# Designing a minibinder against an archaeal ferredoxin-type protein

A single tryptophan, the only one in the target, sits on a strand in the binding site of this archaeal 4Fe-4S ferredoxin-type domain-containing protein. The site also takes in cysteine-bearing loops and helices that carry lysine and arginine.

Target sequence: MEYITGITSCGRTWVPTFVVRSNINDCGCCGKCFKICGRGVFEYIDHPDSDDLCGAKVMTVAHPGNCIGCGACARGCPKKNIVCEPKAR

Starting binder, 89 residues: GPIPDGEPIPQKKVDAVADEVEDILIEGGASDKTAKSAATITRKAAKAEKGFDAIALIMRQVFDQLLKDGVDDGLIAMTLKAIVDILFS

Computed backbone of the complex, before any changes:
């Protein structure tokens, strides 16, 4: 299985990691992923069980097709709730 | 280590990330002007905010400048990944 890879003009390679999911039940509602992603991948939603959860809002992966694979959201999530993975060609 | 919220990015990390941004962009085929502009933006954004907000501002302003300069998404993503790797190390 070959993964999508980037190569610079000088031959340096790297492997983008694209957002694949987050668990809305593990979200701490901090908003860091929303702030750090300039591609608009994340949106706040009302949690379906908001009566049972403090704060009522959670972050969801709303627009995964906008992701360019930088991995910042996963690195910045204090709950380590966001999964980014290499993508098969 | 991680930069606590509300603390400035240490100058050594600012210098490291600004230099790496410039190096990646040059290696990726961006113009000298684009690479130097991105490094300058990094240094200015790092001093304009603190903690995570500084990281997010760097990410947003570097992304916006590179998009305006016509840098391809792959090189943009690689540059943003390098910023994250240094600032969350």
């Amino acid at each position: 299985m070959e993964y999508i890879t980037g190569i610079t003009s000088c031959g340096r390679t790297w492997v983008p990691t694209f957002v694949v999911r987050s668990n809305i039940n593990d979200c701490g509602c901090c908003g860091k992923c929303f702030k750090i992603c300039g591609r608009g991948v994340f949106e706040y939603i009302d949690h379906p069980d908001s009566d049972d959860l403090c704060g009522a809002k959670v972050m969801t992966v709303a627009h995964p097709g906008n992701c360019i694979g930088c991995g910042a959201c996963a690195r910045g999530c204090p709950k380590k709730n966001i999964v980014c993975e290499p993508k098969a060609r | 280590g991680p930069i606590p919220d509300g603390e400035p990015i240490p100058q050594k990390k600012v210098d490291a990330v600004a230099d790496e941004v410039e190096d990646i962009l040059i290696e990726g085929g961006a113009s000298d002007k684009t690479a130097k502009s991105a490094a300058t933006i990094t240094r200015k954004a790092a001093k304009a905010e603190k903690g995570f907000d500084a990281i997010a501002l760097i990410m947003r302003q570097v992304f916006d400048q590179l998009l305006k300069d016509g840098v391809d998404d792959g090189l943009i993503a690689m540059t943003l990944k390098a910023i994250v790797d240094i600032l969350f190390s």

The binder meets the target mainly through helices 3 and 4. Helix 3 lies along the target's stretch from Lys32 to Arg39, while helix 4 crosses its Trp14, Ile68, Cys70 and Arg75. Helix 1 reaches the target's Ser9, Cys10 and Arg12. All structures and binding outcomes described here come from computation, and none has been measured.

1. E27D is predicted to leave the stability of the complex about the same, so the start remains the running best. Glu27, on binder helix 1, forms a salt bridge with target Arg12. The shorter aspartate still contacts target Ser9 and Cys10, but gives up that bridge and a backbone hydrogen bond to Cys10, apparently at little cost.

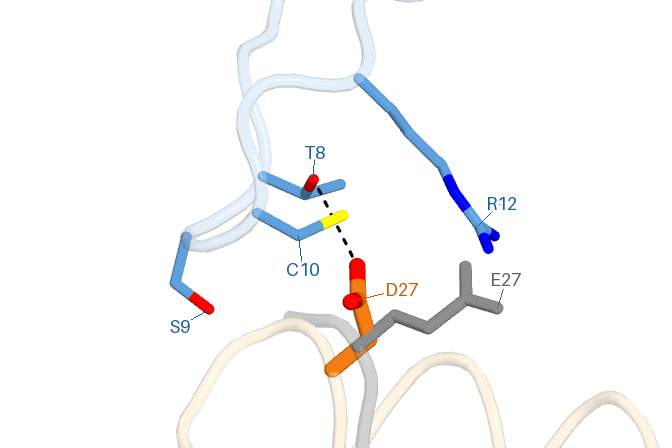
E27D, with the old side chain in gray, the new one in orange, and target Thr8, Ser9, Cys10 and Arg12 in blue. Here and below, any dashes link polar atoms that lie close in one sampled model; only those that persist from model to model count as bonds in the text.

2. M59F is predicted to destabilize the complex and is dropped. Met59 on helix 3 rests against target Ile36, and phenylalanine reaches Cys70 and Ala72 as well. However, binder Arg60, Asp73 and Leu80 each lose a contact, which suggests that the rigid ring crowds its neighbours.

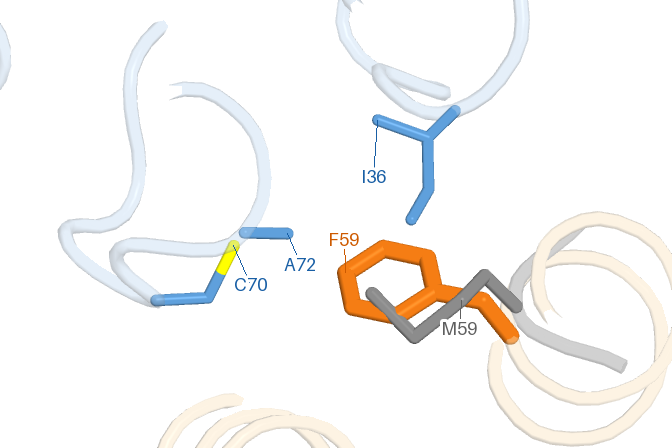
M59F beside target Ile36, Cys70 and Ala72.

3. With I24Q, predicted stability hardly moves, and the edit is not kept. Ile24 on helix 1 only grazes target Arg12, and glutamine does no more than brush Arg12 and Thr8. The position seems too peripheral for this swap to matter.

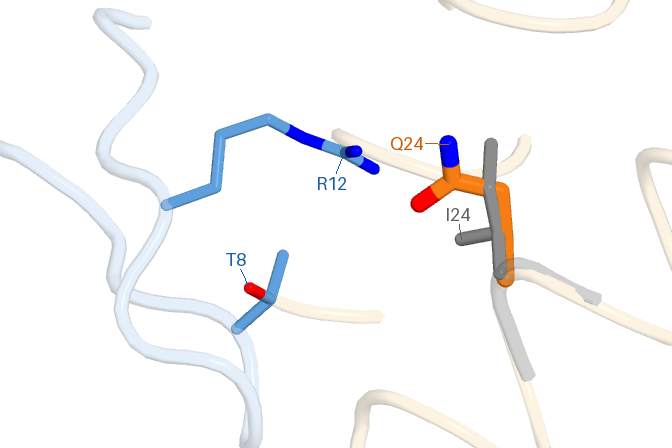
I24Q with target Thr8 and Arg12.

4. E27N also makes no appreciable difference to the modelled complex, and Glu27 stays. The neutral asparagine loses the bridge to target Arg12 and the contacts with Cys10, retaining only a faint touch on Ser9. These interactions appear to contribute little.

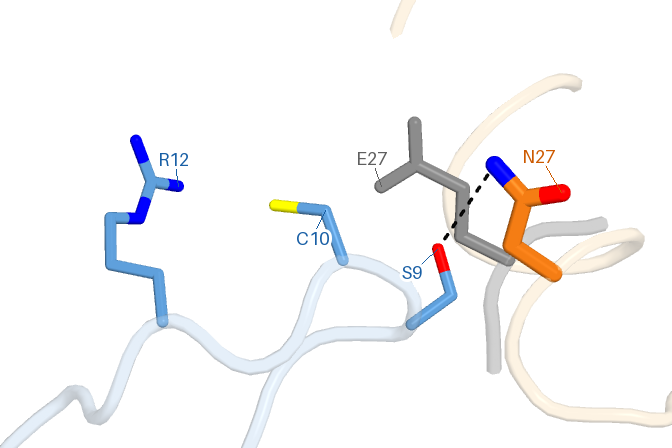
E27N near target Ser9, Cys10 and Arg12.

5. K81N is predicted to stabilize the complex, and this variant becomes the running best. Lys81 on helix 4 lies against target Trp14 and Cys70. Asparagine keeps both contacts and adds a hydrogen bond to the Cys70 backbone. A short amide probably suits this spot by satisfying a backbone group, and removing a positive charge near a basic surface may also help.

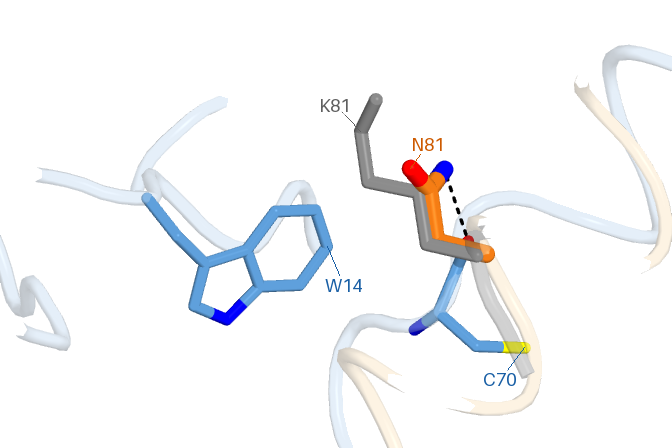
K81N with target Trp14 and Cys70.

6. Adding F63D is predicted to stabilize the complex further, so it is carried forward with K81N. Phe63 on helix 3 leans on target Arg39, and aspartate preserves that contact while forming a salt bridge. Nearby, binder Arg60 picks up hydrogen bonds to the backbone of target Phe34 and Lys35, and binder Ala56 meets Ile36. Charge pairing and a better seated helix may both contribute.

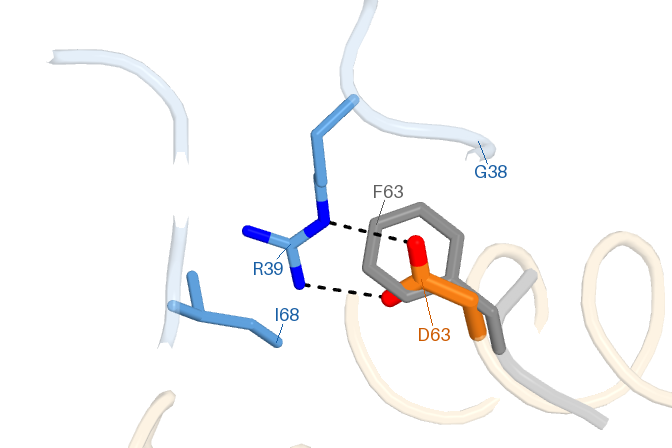
F63D beside target Gly38, Arg39 and Ile68.

7. The A77T variant is predicted to destabilize the complex and is set aside. Ala77 on helix 4 nestles among target Trp14, Ile68 and Cys70. Threonine adds contact with Gly69 and a hydrogen bond to the Ile68 backbone, but binder Ile76 comes away from Ile68. The branched side chain may be too bulky here for the new bond to compensate.

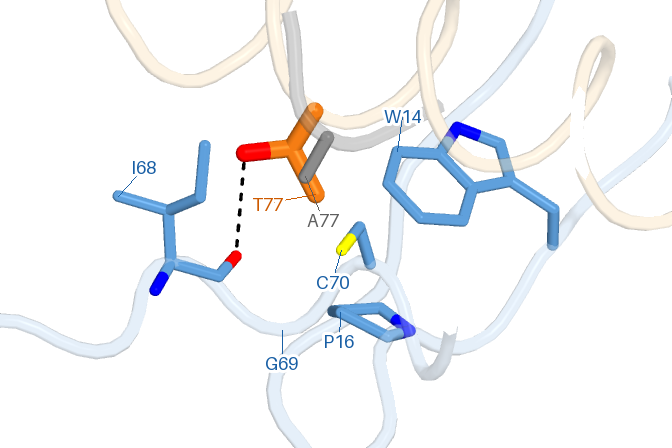
A77T among target Trp14, Pro16, Ile68, Gly69 and Cys70.

8. For D73Q, the prediction is essentially unchanged stability, and Asp73 is retained. This helix 4 aspartate pairs with target Arg39 and touches Ile68, whereas glutamine makes only a hydrogen bond to Arg39. With binder Asp63 already supplying a negative charge, a second may be dispensable.

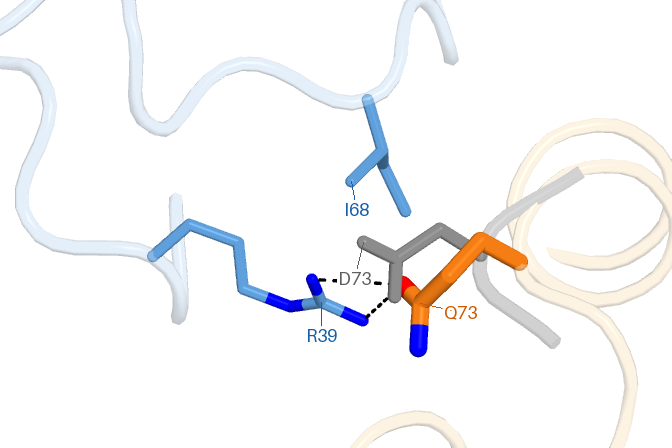
D73Q with target Arg39 and Ile68.

9. E27Q is predicted neither to stabilize nor to destabilize the complex, and is not adopted. In the running best, Glu27 contacts the target only through its bridge to Arg12. Glutamine, similar in size but uncharged, trades this for a backbone hydrogen bond with target Ser9.

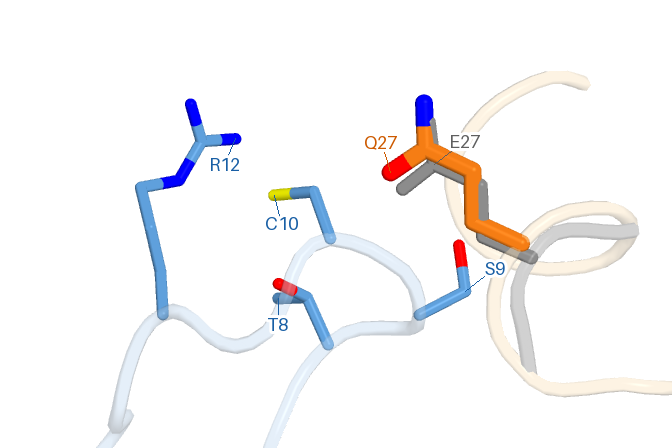
E27Q near target Thr8, Ser9, Cys10 and Arg12.

10. E27T leaves predicted stability level with the running best, which stands. Threonine sits against target Ser9 instead of pairing with Arg12, so even a short, branched side chain seems acceptable at this point on helix 1.

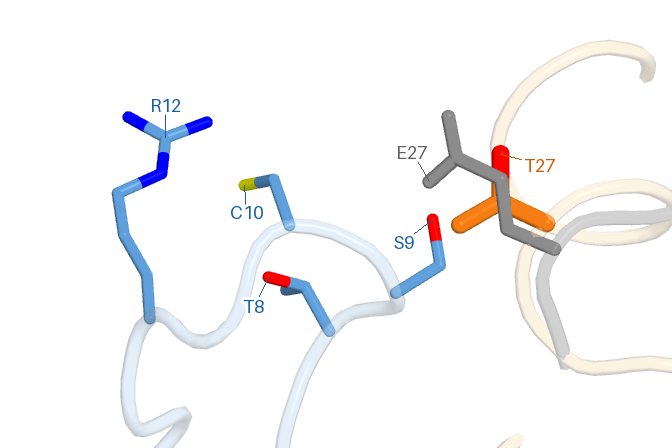
E27T alongside target Thr8, Ser9, Cys10 and Arg12.

11. Reversing the charge with E27K has no clear predicted effect either, and Glu27 again remains. Lysine touches target Ser9, the Arg12 bridge disappears, and binder Met78 loses contact with target Thr8. Tolerance of the opposite charge is good evidence that this salt bridge matters little in the model.

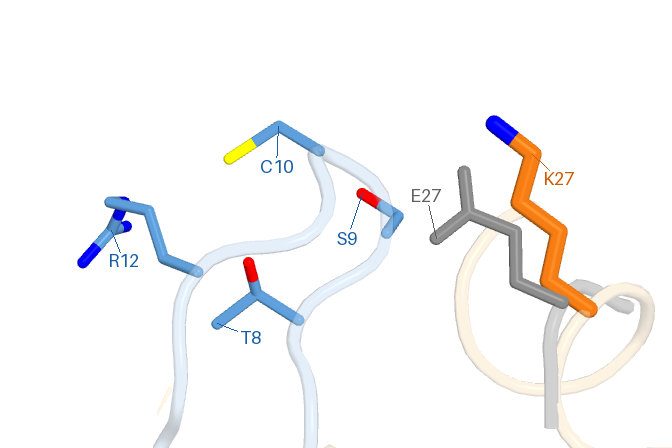
E27K with target Thr8, Ser9, Cys10 and Arg12.

12. G74L is predicted to stabilize the complex and joins K81N+F63D in the running best. Lacking a side chain, Gly74 on helix 4 scarcely reaches target Trp14. Leucine fits against Gly6, Trp14 and Pro16, probably burying nonpolar surface that was left uncovered. It also favors helical structure more than glycine does, which may steady helix 4.

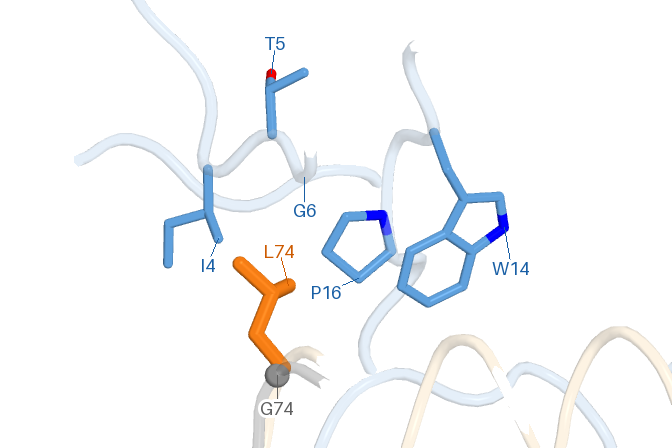
G74L among target Ile4, Thr5, Gly6, Trp14 and Pro16.

13. L80W is predicted to destabilize the complex, so Leu80 stays. This helix 4 leucine contacts target Cys70, and tryptophan spreads onto Gly38, Arg39 and Ile68 too. Meanwhile, binder Arg60 loses its hydrogen bonds to the backbone of target Phe34 and Cys37, and binder Ala56 parts from Ile36. The large ring plausibly pushes helix 3 out of position.

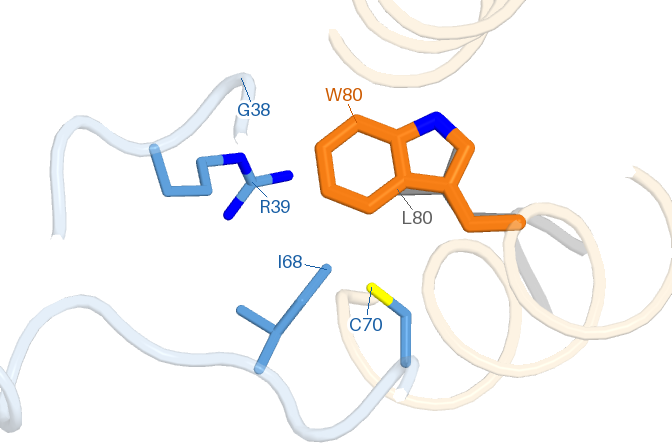
L80W beside target Gly38, Arg39, Ile68 and Cys70.

14. With K12E, the complex is predicted to be about as stable as before, and the edit is left out. Neither the binder's Lys12 on helix 1 nor its replacement makes a lasting contact with the target. Negative charge without a partner brings no evident benefit here.

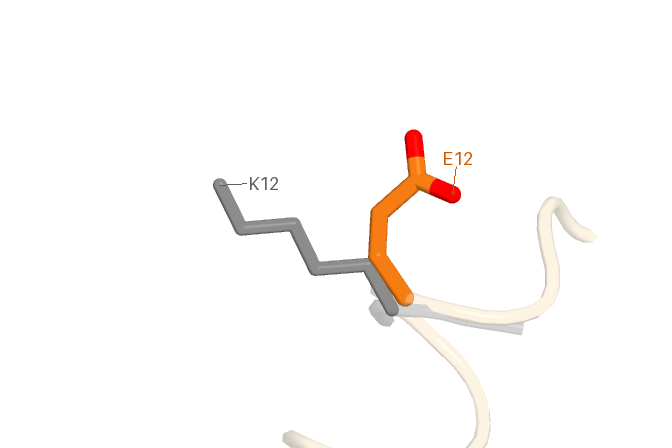
K12E on the binder, with no target residue close enough to be drawn.

15. R60K comes out neutral for predicted stability and is not kept. Arg60 on helix 3 hydrogen-bonds to the backbone of target Phe34, Lys35 and Cys37, while lysine merely skims Gly38. New contacts from binder Glu20 and Met78 to target Arg12 might offset the loss. The result cautions against blaming the outcomes of M59F and L80W solely on lost Arg60 bonds.

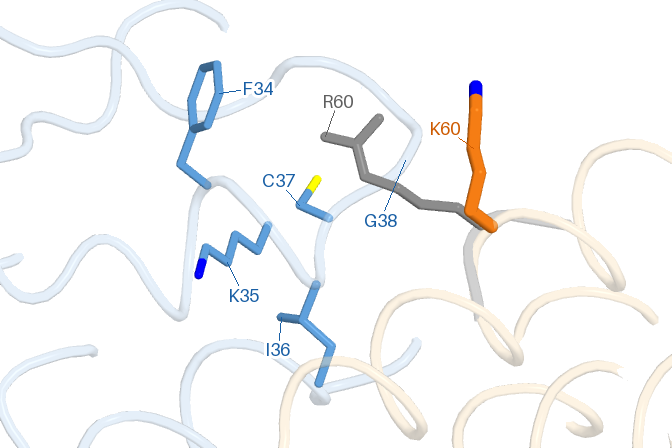
R60K with target Phe34, Lys35, Ile36, Cys37 and Gly38.

16. A77G produces little change in computed stability, and alanine is retained. Glycine largely withdraws from target Trp14, Ile68 and Cys70, while other binder residues gain contacts at target Cys10 and Arg12. Taken with A77T, this suggests that position 77 tolerates a gap better than extra bulk.

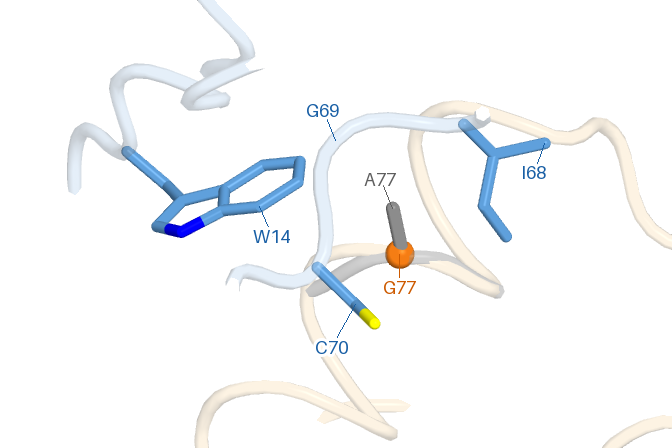
A77G among target Trp14, Ile68, Gly69 and Cys70.

17. V84A is predicted to leave the complex similarly stable, and the running best is unchanged. Valine and alanine at this helix 4 position both touch target Ala72, so the extra methyl groups of valine seem to add little.

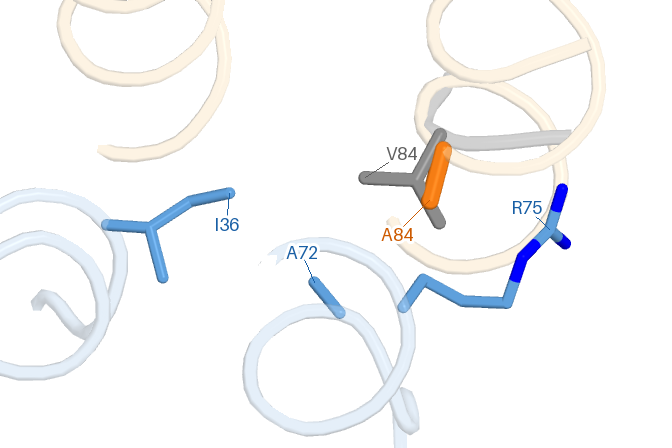
V84A near target Ile36, Ala72 and Arg75.

The best design overall is variant 12, which carries F63D+G74L+K81N. Together these edits are predicted to stabilize the complex greatly relative to the start, and the interface is modelled with confidence.

Final binder sequence: GPIPDGEPIPQKKVDAVADEVEDILIEGGASDKTAKSAATITRKAAKAEKGFDAIALIMRQVDDQLLKDGVDDLLIAMTLNAIVDILFS

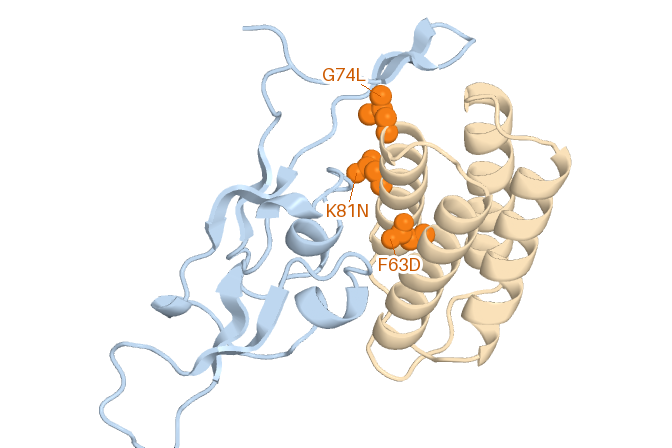
The whole final complex, with the target in pale blue, the binder in pale orange and the side chains changed by F63D+G74L+K81N as orange spheres.

The predictions favor a binder whose helix 4 fits closely around the target's Trp14. That means a nonpolar side chain such as leucine at 74, a very small residue at 77, and asparagine at 81, which in the final model hydrogen-bonds to both Trp14 and the Cys70 backbone. On helix 3, they favor aspartate over phenylalanine at 63, opposite target Arg39.

Around these positions, binder Phe52, Ala56, Met59 and Phe88 cover target Ile36, and binder Asp5, Asp53 and Asp85 pair with target Lys32, Lys35 and Arg75, respectively. Of this group only Met59 is varied, so the importance of the others is inferred from structure alone. Binder position 27 accepts every replacement tried, and positions 12, 24, 60, 73 and 84 each tolerate the one edit tested.

The predictions disfavor added bulk where the fit already appears snug: phenylalanine at 59, threonine at 77 and tryptophan at 80. Each touches more of the target while costing its neighbours contacts, so methionine, alanine and leucine remain the favored choices there.